# Recognition of a cyanobacterial nucleotidyltransferase domain by a nanobody

A surface that mixes hydrocarbon with charge poses a double problem: a binder must cover the nonpolar groups while compensating any polar groups that it strips of water. The site considered here, on a polymerase beta nucleotidyltransferase domain-containing protein from Cyanophyceae, sets leucines and isoleucines among acidic, basic and amide side chains.

Target sequence: MAFSTHLLDARLARERKQNEQTRQQLLQETLDWLTANAQRYGISSGYLFGSVIEPNRFTQRSDVDLAVETHKTGNICGLMGALSAHLCRDVDCVPLDQCHFAAKIRDIGLIWTAKD

Starting nanobody (VHH): EVQLVESGGGLVQPGGSLRLSCAASGFTLRFFFMSWVRQAPGKGLEWIGVIWLSGRADYNPSLKSLVTISRDNSKNTLYLQMNSLRAEDTATYYCARAYILSLNGPSFEFDIWGQGTTVTVSS

The predicted pose of the binder on its target:
Amino acid sequence: MAFSTHLLDARLARERKQNEQTRQQLLQETLDWLTANAQRYGISSGYLFGSVIEPNRFTQRSDVDLAVETHKTGNICGLMGALSAHLCRDVDCVPLDQCHFAAKIRDIGLIWTAKD
Amino acid sequence: EVQLVESGGGLVQPGGSLRLSCAASGFTLRFFFMSWVRQAPGKGLEWIGVIWLSGRADYNPSLKSLVTISRDNSKNTLYLQMNSLRAEDTATYYCARAYILSLNGPSFEFDIWGQGTTVTVSS
């Protein structure tokens, strides 16, 4: 038995730390972008949810999940495409009124609001 | 580097109110679940509550009517408002950064703790 659990444990710990740093950077970048750009798409508020809001659960393969408060004229597809291009990462963006778990998102999700 | 510093403790009369502060540095507080925990002299740790990323809080049912957790993201600061204080609320109060261990019902680990601030409720 030549496998060392100490070396594996150390590598996994560094990976979790790096993923957590990525999560925090991505949250800040996403919030900054939404503040500057979301109103151009008719969207002024919403929530981030999913693994991006869960410390130690976000990975390099994780999407950014966004739910938006929108009225009839919001361009969700335009916002999703532009944000995904900006982040160089998949973004899933859904309207809150069409989301069956909207109550959970409102309970624990990271709320954001565009500038006035 | 990463640090939590509680303040606002002190001596208060029974029936009084007090607001504790927890200043976070080295990380963005609103990106984490945050919790308050207290320890009465000679007793174990007692969980007070958690604030979610939404700003909504959940509380220990036995303390729910006495406490309110809030935060100010622009100051990177967490608060605990306590009202109608009693002698049994005498304790050291800690803020802590939380992680969820299970999705089936939240159980938390706390990876960063403050040094604590002492509240004494006495005549």
């Amino acid at each position: 038995m030549a496998f060392s659990t100490h070396l594996l444990d150390a590598r996994l710990a560094r990976e979790r730390k790096q993923n957590e740093q990525t999560r925090q950077q991505l949250l800040q970048e996403t919030l900054d972008w939404l503040t500057a750009n979301a109103q151009r798409y008719g969207i002024s508020s919403g929530y981030l949810f999913g693994s991006v809001i869960e410390p130690n659960r976000f990975t390099q393969r994780s999407d950014v999940d966004l739910a938006v408060e929108t009225h009839k004229t919001g361009n969700i597809c335009g916002l999703m495409g532009a944000l995904s291009a900006h982040l160089c990462r998949d973004v899933d963006c859904v309207p809150l009124d069409q989301c069956h778990f909207a109550a959970k998102i409102r309970d624990i999700g990271l709320i954001w609001t565009a500038k006035d | 580097e990463v640090q939590l510093v509680e303040s606002g403790g002190g001596l208060v009369q029974p029936g009084g109110s007090l607001r504790l502060s927890c200043a976070a540095s080295g990380f963005t507080l609103r990106f984490f679940f945050m919790s308050w925990v207290r320890q009465a002299p000679g007793k174990g740790l007692e969980w007070i509550g958690v604030i979610w990323l939404s700003g909504r809080a959940d509380y220990n049912p036995s303390l729910k009517s006495l406490v309110t957790i809030s935060r100010d993201n622009s100051k990177n600061t967490l608060y605990l408002q306590m009202n109608s204080l009693r002698a049994e609320d005498t304790a050291t109060y800690y803020c802590a950064r939380a992680y969820i261990l299970s999705l089936n019902g939240p159980s938390f680990e706390f990876d960063i703790w403050g040094q604590g601030t002492t509240v004494t409720v006495s005549s």

Every effect described rests on a computed assessment of a predicted interface, so neither structures nor outcomes are measured. Numbering is sequential along each chain and follows no antibody scheme. Each trial alters the nanobody's binding loops (CDR1, CDR2 and CDR3) and is compared with the parent sequence, the best design up to that point.

## The loops facing the target's leucines and isoleucines

Trial 1 makes p.Phe27Tyr and p.Phe31Gln in CDR1. Phe27 only grazes target Gln24, whereas Phe31 lies against target Gln24, Leu27, Gln28, Leu31 and Leu110, with a backbone hydrogen bond to Arg23. For this pair, predicted binding to the target is much lower. No reliable pose emerges. Placing a polar amide among three leucines is a plausible cause, although the changes are not tested separately.

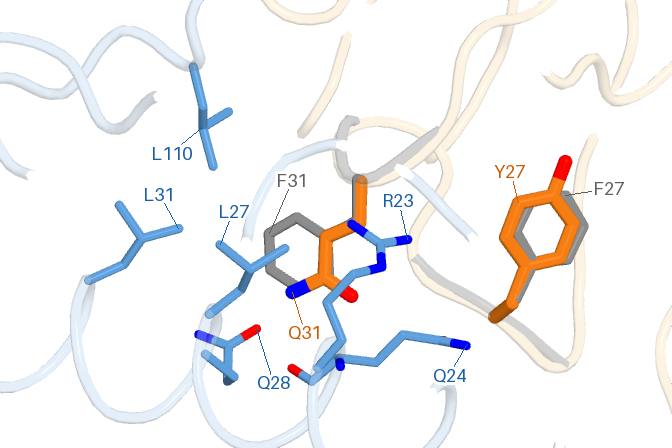
The p.Phe31Gln and p.Phe27Tyr variant is overlaid on the earlier pose near target Gln24, Leu27 and Leu110, with old side chains gray, new ones orange and target residues blue. Only one of the repeated predictions is pictured each time, with dashes for its possible hydrogen bonds; only those that persist from model to model count as bonds in the text.

Trial 2 combines p.Arg30Tyr and p.Ser102Lys. Arg30 hydrogen-bonds to the backbone of target Ile111, and Ser102 in CDR3 brushes target Arg57. Basically, the pair pushes predicted binding sharply downward. The variant cannot be placed with confidence; a bulky ring at 30, or a new positive charge near target Arg57, may be responsible.

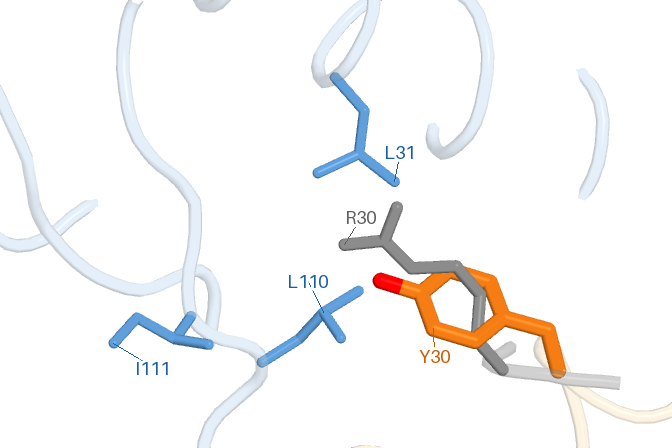
The change p.Arg30Tyr appears beside target Leu31, Leu110 and Ile111.

Trial 3 introduces p.Ala98Phe and p.Leu103Pro in CDR3. Ala98 has no stable contact, and Leu103 scarcely reaches target Glu54. The modelled complex is likely far looser than with the parent sequence. Its geometry is uncertain, and the old contacts do not explain the loss, though either change could distort the loop.

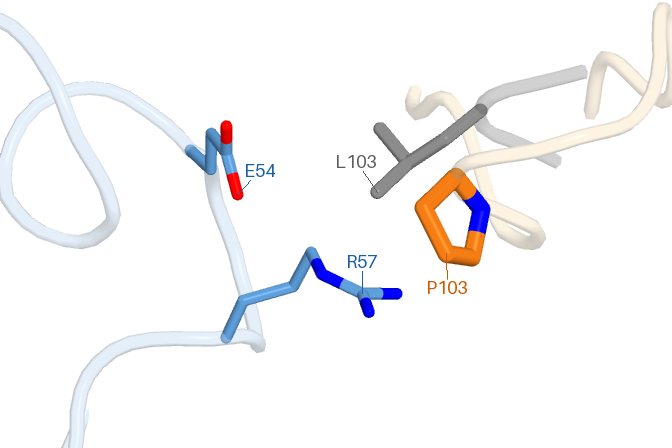
The change p.Leu103Pro is drawn with target Glu54 and Arg57.

Trial 4 alters CDR2 with p.Leu53Gln and p.Arg56Asn. Leu53 rests on target Ile53 and Leu110, while Arg56 forms a salt bridge with target Asp107. For these changes, expected binding is far lower. No dependable pose remains, perhaps because a nonpolar contact and an ion pair are surrendered together.

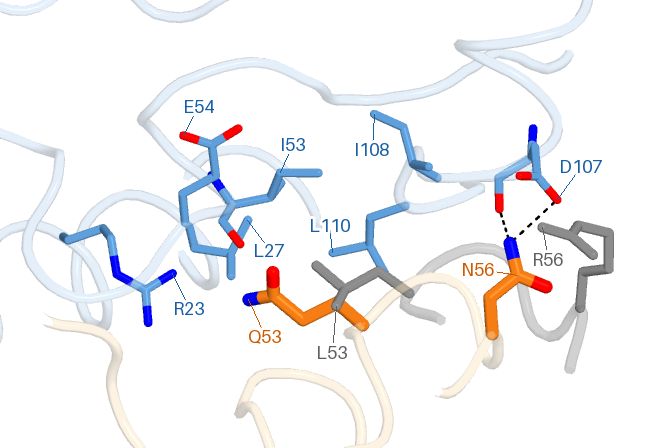
The changes p.Leu53Gln and p.Arg56Asn appear with target Ile53, Asp107 and Leu110.

Trial 5 makes p.Phe32Trp and p.Leu53Tyr. Phe32 in CDR1 lies against target Glu20, Gln24 and Pro55, and Leu53 against target Ile53 and Leu110. In essence, the two enlargements drive computed binding steeply downward. The pose is unresolved, and crowding at either position is a reasonable guess.

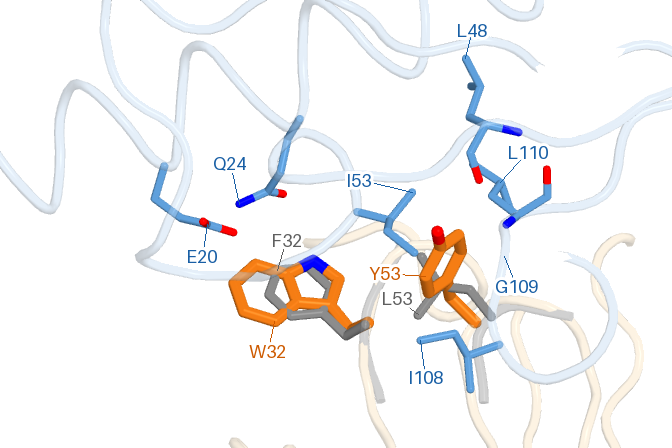
The p.Leu53Tyr and p.Phe32Trp variant is laid onto the earlier pose beside target Glu20, Gln24, Ile53 and Leu110.

Trial 6 pairs p.Thr28His with p.Arg30Val in CDR1. Thr28 has no persistent partner, while Arg30 bonds to the backbone of target Ile111. The resulting complex is predicted to be much looser than the parent's. There is no trustworthy structure to inspect. Valine cannot supply the side-chain hydrogen bond, but an effect of either change on loop shape is also possible.

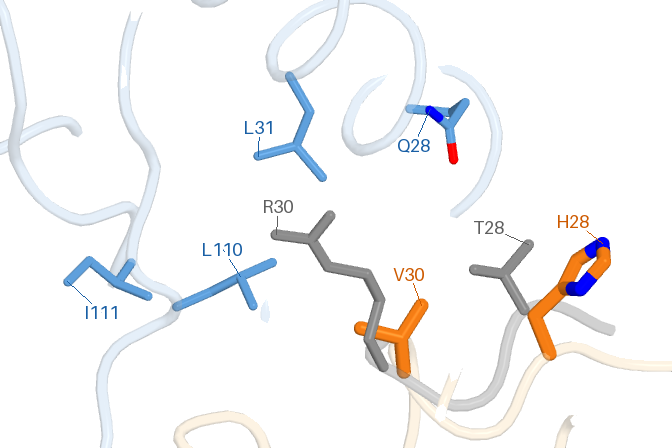
The changes p.Arg30Val and p.Thr28His are shown near target Gln28, Leu31, Leu110 and Ile111.

## Around target Asp107, Glu20 and Gln24

Trial 7 makes p.Arg56Asn and p.Leu101Tyr. Arg56 pairs with target Asp107, and Leu101 in CDR3 hydrogen-bonds through its backbone to target Arg57. For this combination, predicted binding is about steady, and the parent sequence is retained. Asn56 bonds to the backbone of target Arg106 and Asp107, Tyr101 preserves the main-chain bond, and binder Asp58 comes close to the like charge of Asp107. The new bonds may offset the less favorable electrostatics. Since Asn56 is tolerated here, suspicion in trial 4 shifts toward Gln53.

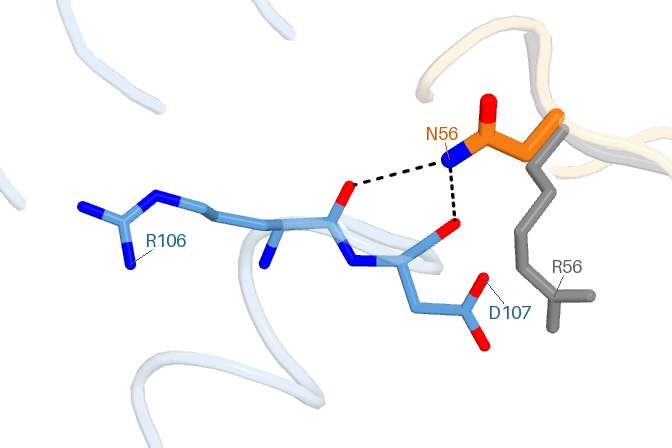
The change p.Arg56Asn is drawn beside target Arg106 and Asp107.

Trial 8 introduces p.Phe32Tyr and p.Arg56Lys, replacing the ring against target Glu20, Gln24 and Pro55 and the cation at target Asp107. Basically, the pair pushes predicted binding upward, and both changes enter the parent sequence. Tyr32 keeps the ring contacts and adds hydrogen bonds to Glu20 and Gln24. Lys56 maintains the salt bridge, while binder Phe33 loses contact with target Pro55. The added bonds may help, but the gain could equally come from lysine.

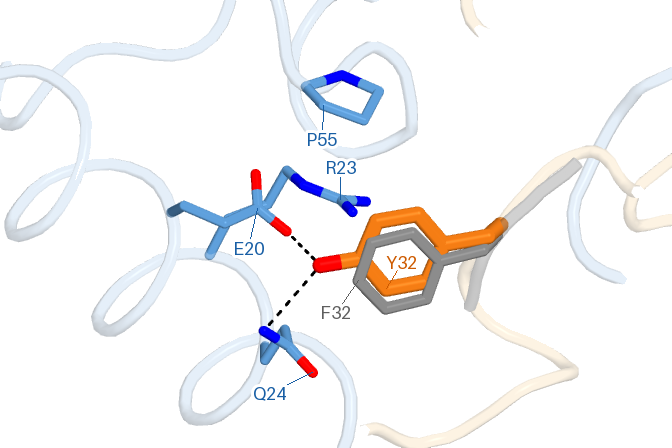
The change p.Phe32Tyr appears among target Glu20, Arg23, Gln24 and Pro55.

Trial 9 combines p.Arg30Trp and p.Tyr32Glu. Arg30 bonds to the backbone of target Ile111, and Tyr32 to target Glu20 and Gln24. The computed complex is likely much looser than with the parent sequence. No clear pose is found. Glu32 removes the ring and could repel target Glu20, while Trp30 may be hard to accommodate.

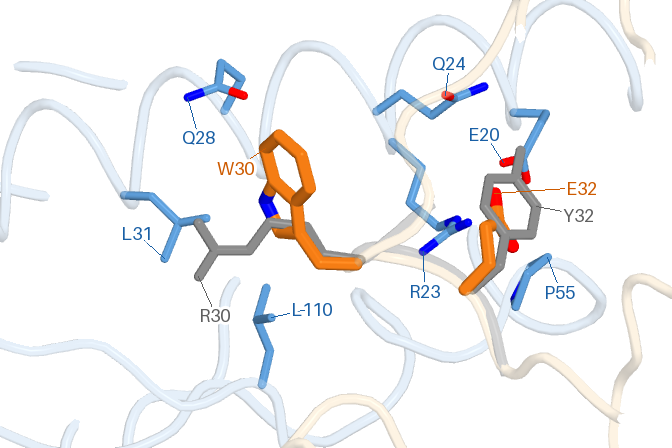
The p.Tyr32Glu and p.Arg30Trp variant is superimposed on the earlier pose near target Glu20, Gln24, Pro55 and Leu110.

Trial 10 makes p.Phe31Met and p.Tyr99Ile. Phe31 covers the target's leucine cluster, and Tyr99 in CDR3 leans on target Pro55 and Asn56. For these changes, modelled binding is much lower. The binder's placement becomes unreliable. Both replacements are nonpolar, which suggests that hydrophobicity alone is insufficient at one position or both.

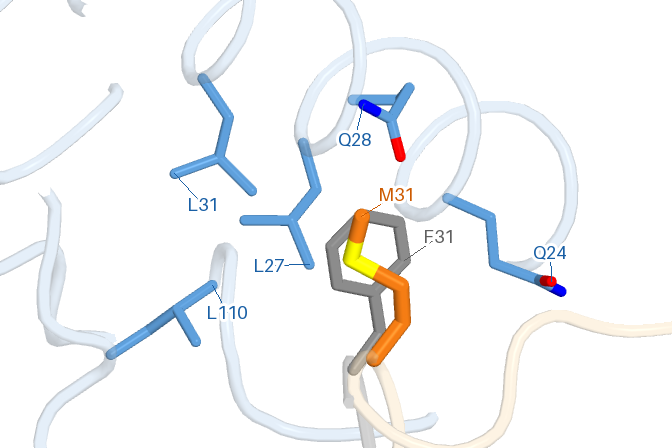
The change p.Phe31Met is shown with target Gln24, Leu27, Gln28, Leu31 and Leu110.

Trial 11 applies p.Phe31Tyr and p.Tyr32His to the adjacent rings, the first on the target's leucines and the second on its Glu20, Gln24 and Pro55. In short, the pair sends expected binding far downward. With no credible pose, the reasons are conjectural: Tyr31 may bury an unpaired hydroxyl, and His32 may cover less surface.

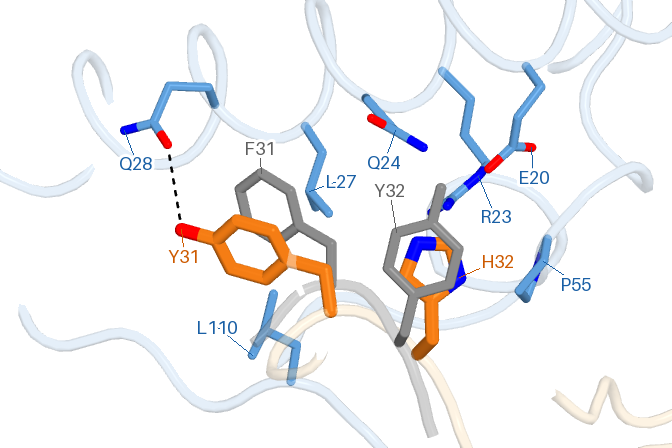
The changes p.Phe31Tyr and p.Tyr32His appear beside target Glu20, Gln24, Leu27, Pro55 and Leu110.

Trial 12 pairs p.Leu53Phe with p.Lys56Ser. Leu53 contacts target Ile53 and Leu110 and shares a main-chain hydrogen bond with Ile108; Lys56 pairs with target Asp107. The complex is predicted to be far looser than the parent's. Its arrangement is undetermined. A ring may fit poorly at 53, as suspected in trial 5, and serine cannot form the salt bridge.

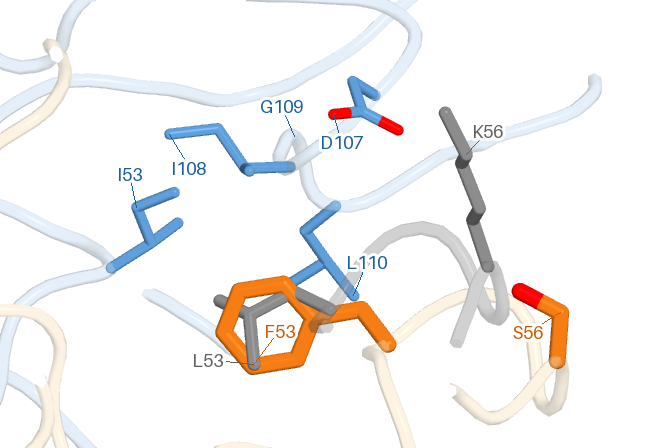
The changes p.Leu53Phe and p.Lys56Ser are drawn with target Ile53, Asp107, Ile108 and Leu110.

## CDR3 and the target loop from Glu54 to Arg57

Trial 13 makes p.Tyr99Ser and p.Leu103Tyr. Tyr99 rests on target Pro55 and Asn56, while Leu103 has no stable contact in this parent. For this pair, predicted binding is higher, and both changes are carried forward. Ser99 hydrogen-bonds to Asn56. Tyr103 hydrogen-bonds to target Glu54 and lies against Glu54, Lys104 and Ile108. Binder Phe33 regains target Pro55, and binder Ile100 gains contact with Glu54 and a backbone bond to target Arg57. Moving the bulk along CDR3 probably lets the loop settle more closely, although neither change can be credited alone.

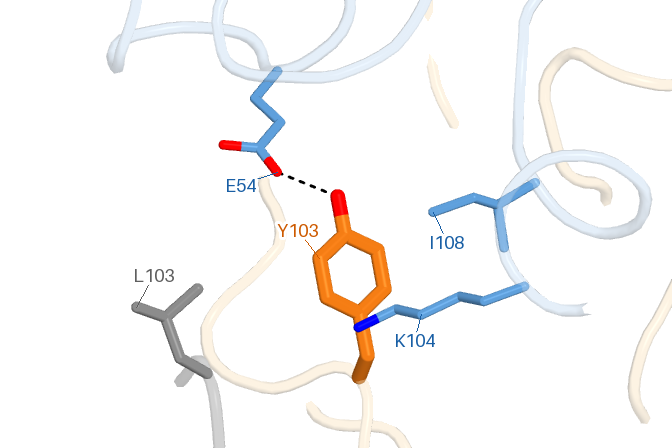
The change p.Leu103Tyr is shown near target Glu54, Lys104 and Ile108, with the old binder laid onto the new pose.

Trial 14 introduces p.Ser99Arg and p.Tyr103Arg, replacing the hydrogen-bond partners of target Asn56 and Glu54. Basically, the arginines push computed binding sharply downward. No convincing pose survives. Although Glu54 is acidic, target Arg57 and Lys104 lie nearby, so repulsion may compound the loss of fit.

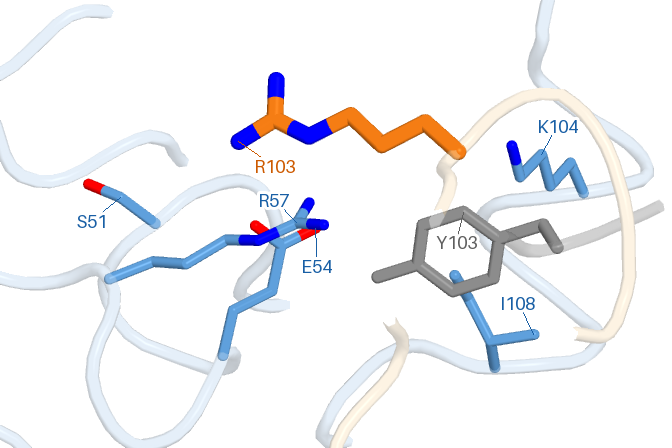
The variant bearing p.Tyr103Arg is overlaid on the earlier pose near target Glu54, Arg57, Lys104 and Ile108.

Trial 15 combines p.Ala57Thr and p.Ile100Lys. Binder Ala57 in CDR2 makes no lasting contact, whereas Ile100 touches target Glu54 and bonds through its backbone to target Arg57. The modelled complex is likely looser than with the parent sequence. Neither new residue engages the target steadily, Tyr103 loses its hold on Glu54, and Ser99 now bonds to target Asn56 through its backbone instead. Lysine seems to unseat the loop rather than pair with Glu54, though a contribution from Thr57 is not excluded.

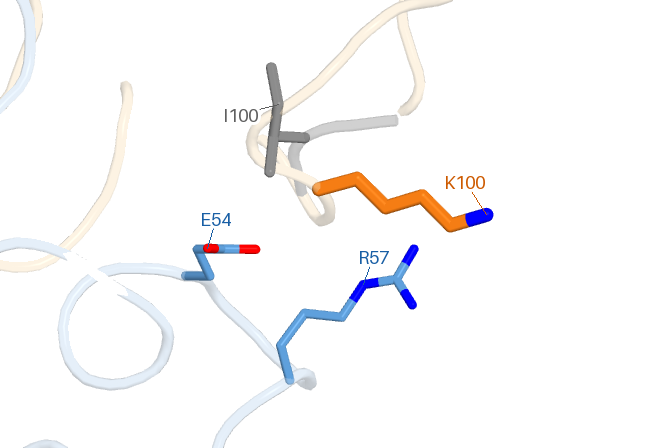
The change p.Ile100Lys appears with target Glu54 and Arg57.

## CDR1 between target Pro55 and Leu110

Trial 16 makes p.Arg30Ser and p.Tyr32Phe. In this parent, Arg30 lies against target Leu110, while Tyr32 hydrogen-bonds to target Glu20 and Gln24 and touches Pro55. For these changes, predicted binding is higher, and both join the parent sequence. Ser30 only skims Leu110, and Phe32 contacts Glu20, Gln24 and Pro55 without hydrogen bonds. The contacts do not readily explain the gain, but they suggest that neither the arginine nor the tyrosine hydroxyl is essential.

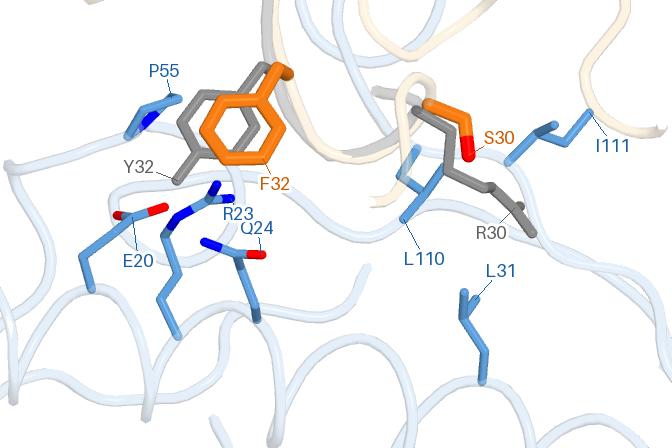
The changes p.Tyr32Phe and p.Arg30Ser are drawn with target Glu20, Gln24, Pro55 and Leu110.

Trial 17 pairs p.Phe32Leu with p.Ser99His. Phe32 spans target Glu20, Gln24 and Pro55, and Ser99 bonds to target Asn56. In essence, the pair drives predicted binding steeply downward. The pose is again indeterminate. Leucine lacks the flat face that suits a proline ring, and histidine may disturb the seating of CDR3.

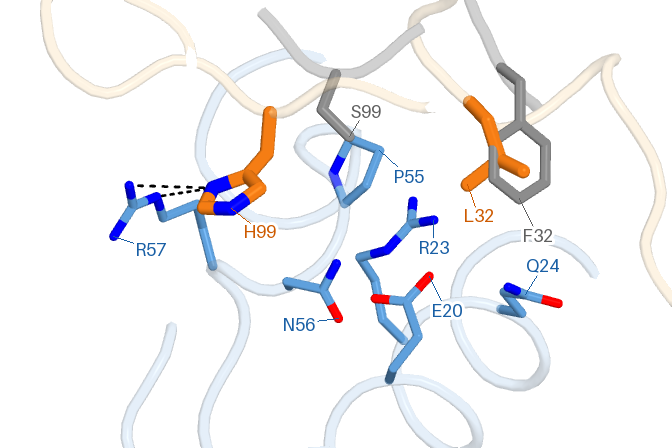
The changes p.Phe32Leu and p.Ser99His appear near target Glu20, Gln24, Pro55 and Asn56.

## The interface as a whole

The best design comes from trial 16 and carries p.Arg30Ser, p.Arg56Lys, p.Tyr99Ser and p.Leu103Tyr, with position 32 restored to phenylalanine. Its interface is modelled with confidence, and its predicted binding is far better than that of the starting nanobody.

Final sequence: EVQLVESGGGLVQPGGSLRLSCAASGFTLSFFFMSWVRQAPGKGLEWIGVIWLSGKADYNPSLKSLVTISRDNSKNTLYLQMNSLRAEDTATYYCARASILSYNGPSFEFDIWGQGTTVTVSS

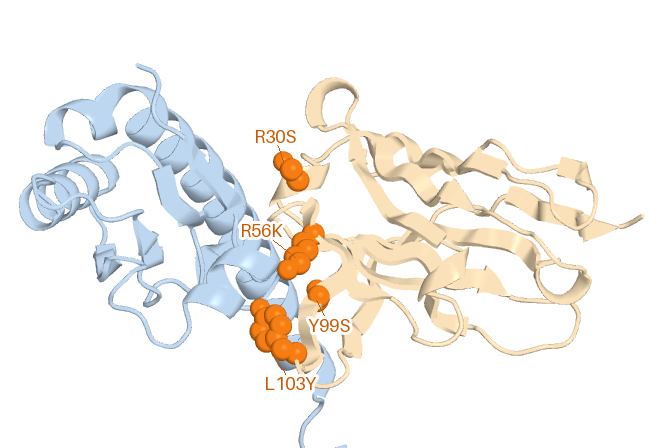
The final complex shows the target in pale blue and the binder in pale orange, with side chains that differ from the start as orange spheres.

In CDR1, the predictions favor Phe31 on the target's leucine cluster and a six-membered aromatic ring at 32, with Phe33 against target Ile53, Glu54 and Pro55. A small serine suffices at 30. In CDR2, they favor aliphatic Leu53 on target Ile53 and Leu110, flanked by Trp52 on target Ile108 and Ser54 bonding to the target backbone. A cation at 56 suits target Asp107, although asparagine appears tolerable. In CDR3, they favor small, polar Ser99 at target Asn56, nonpolar Ile100, backbone bonds from 100 and 101 to target Arg57, and Tyr103, which offers target Glu54 both a ring and a hydroxyl.

The predictions discourage replacing Phe31, putting glutamine or an aromatic ring at 53, straying from phenylalanine or tyrosine at 32, placing large rings or valine at 30, and adding positive charge to CDR3. Because every trial makes two changes, each of these preferences is an inference from pairs.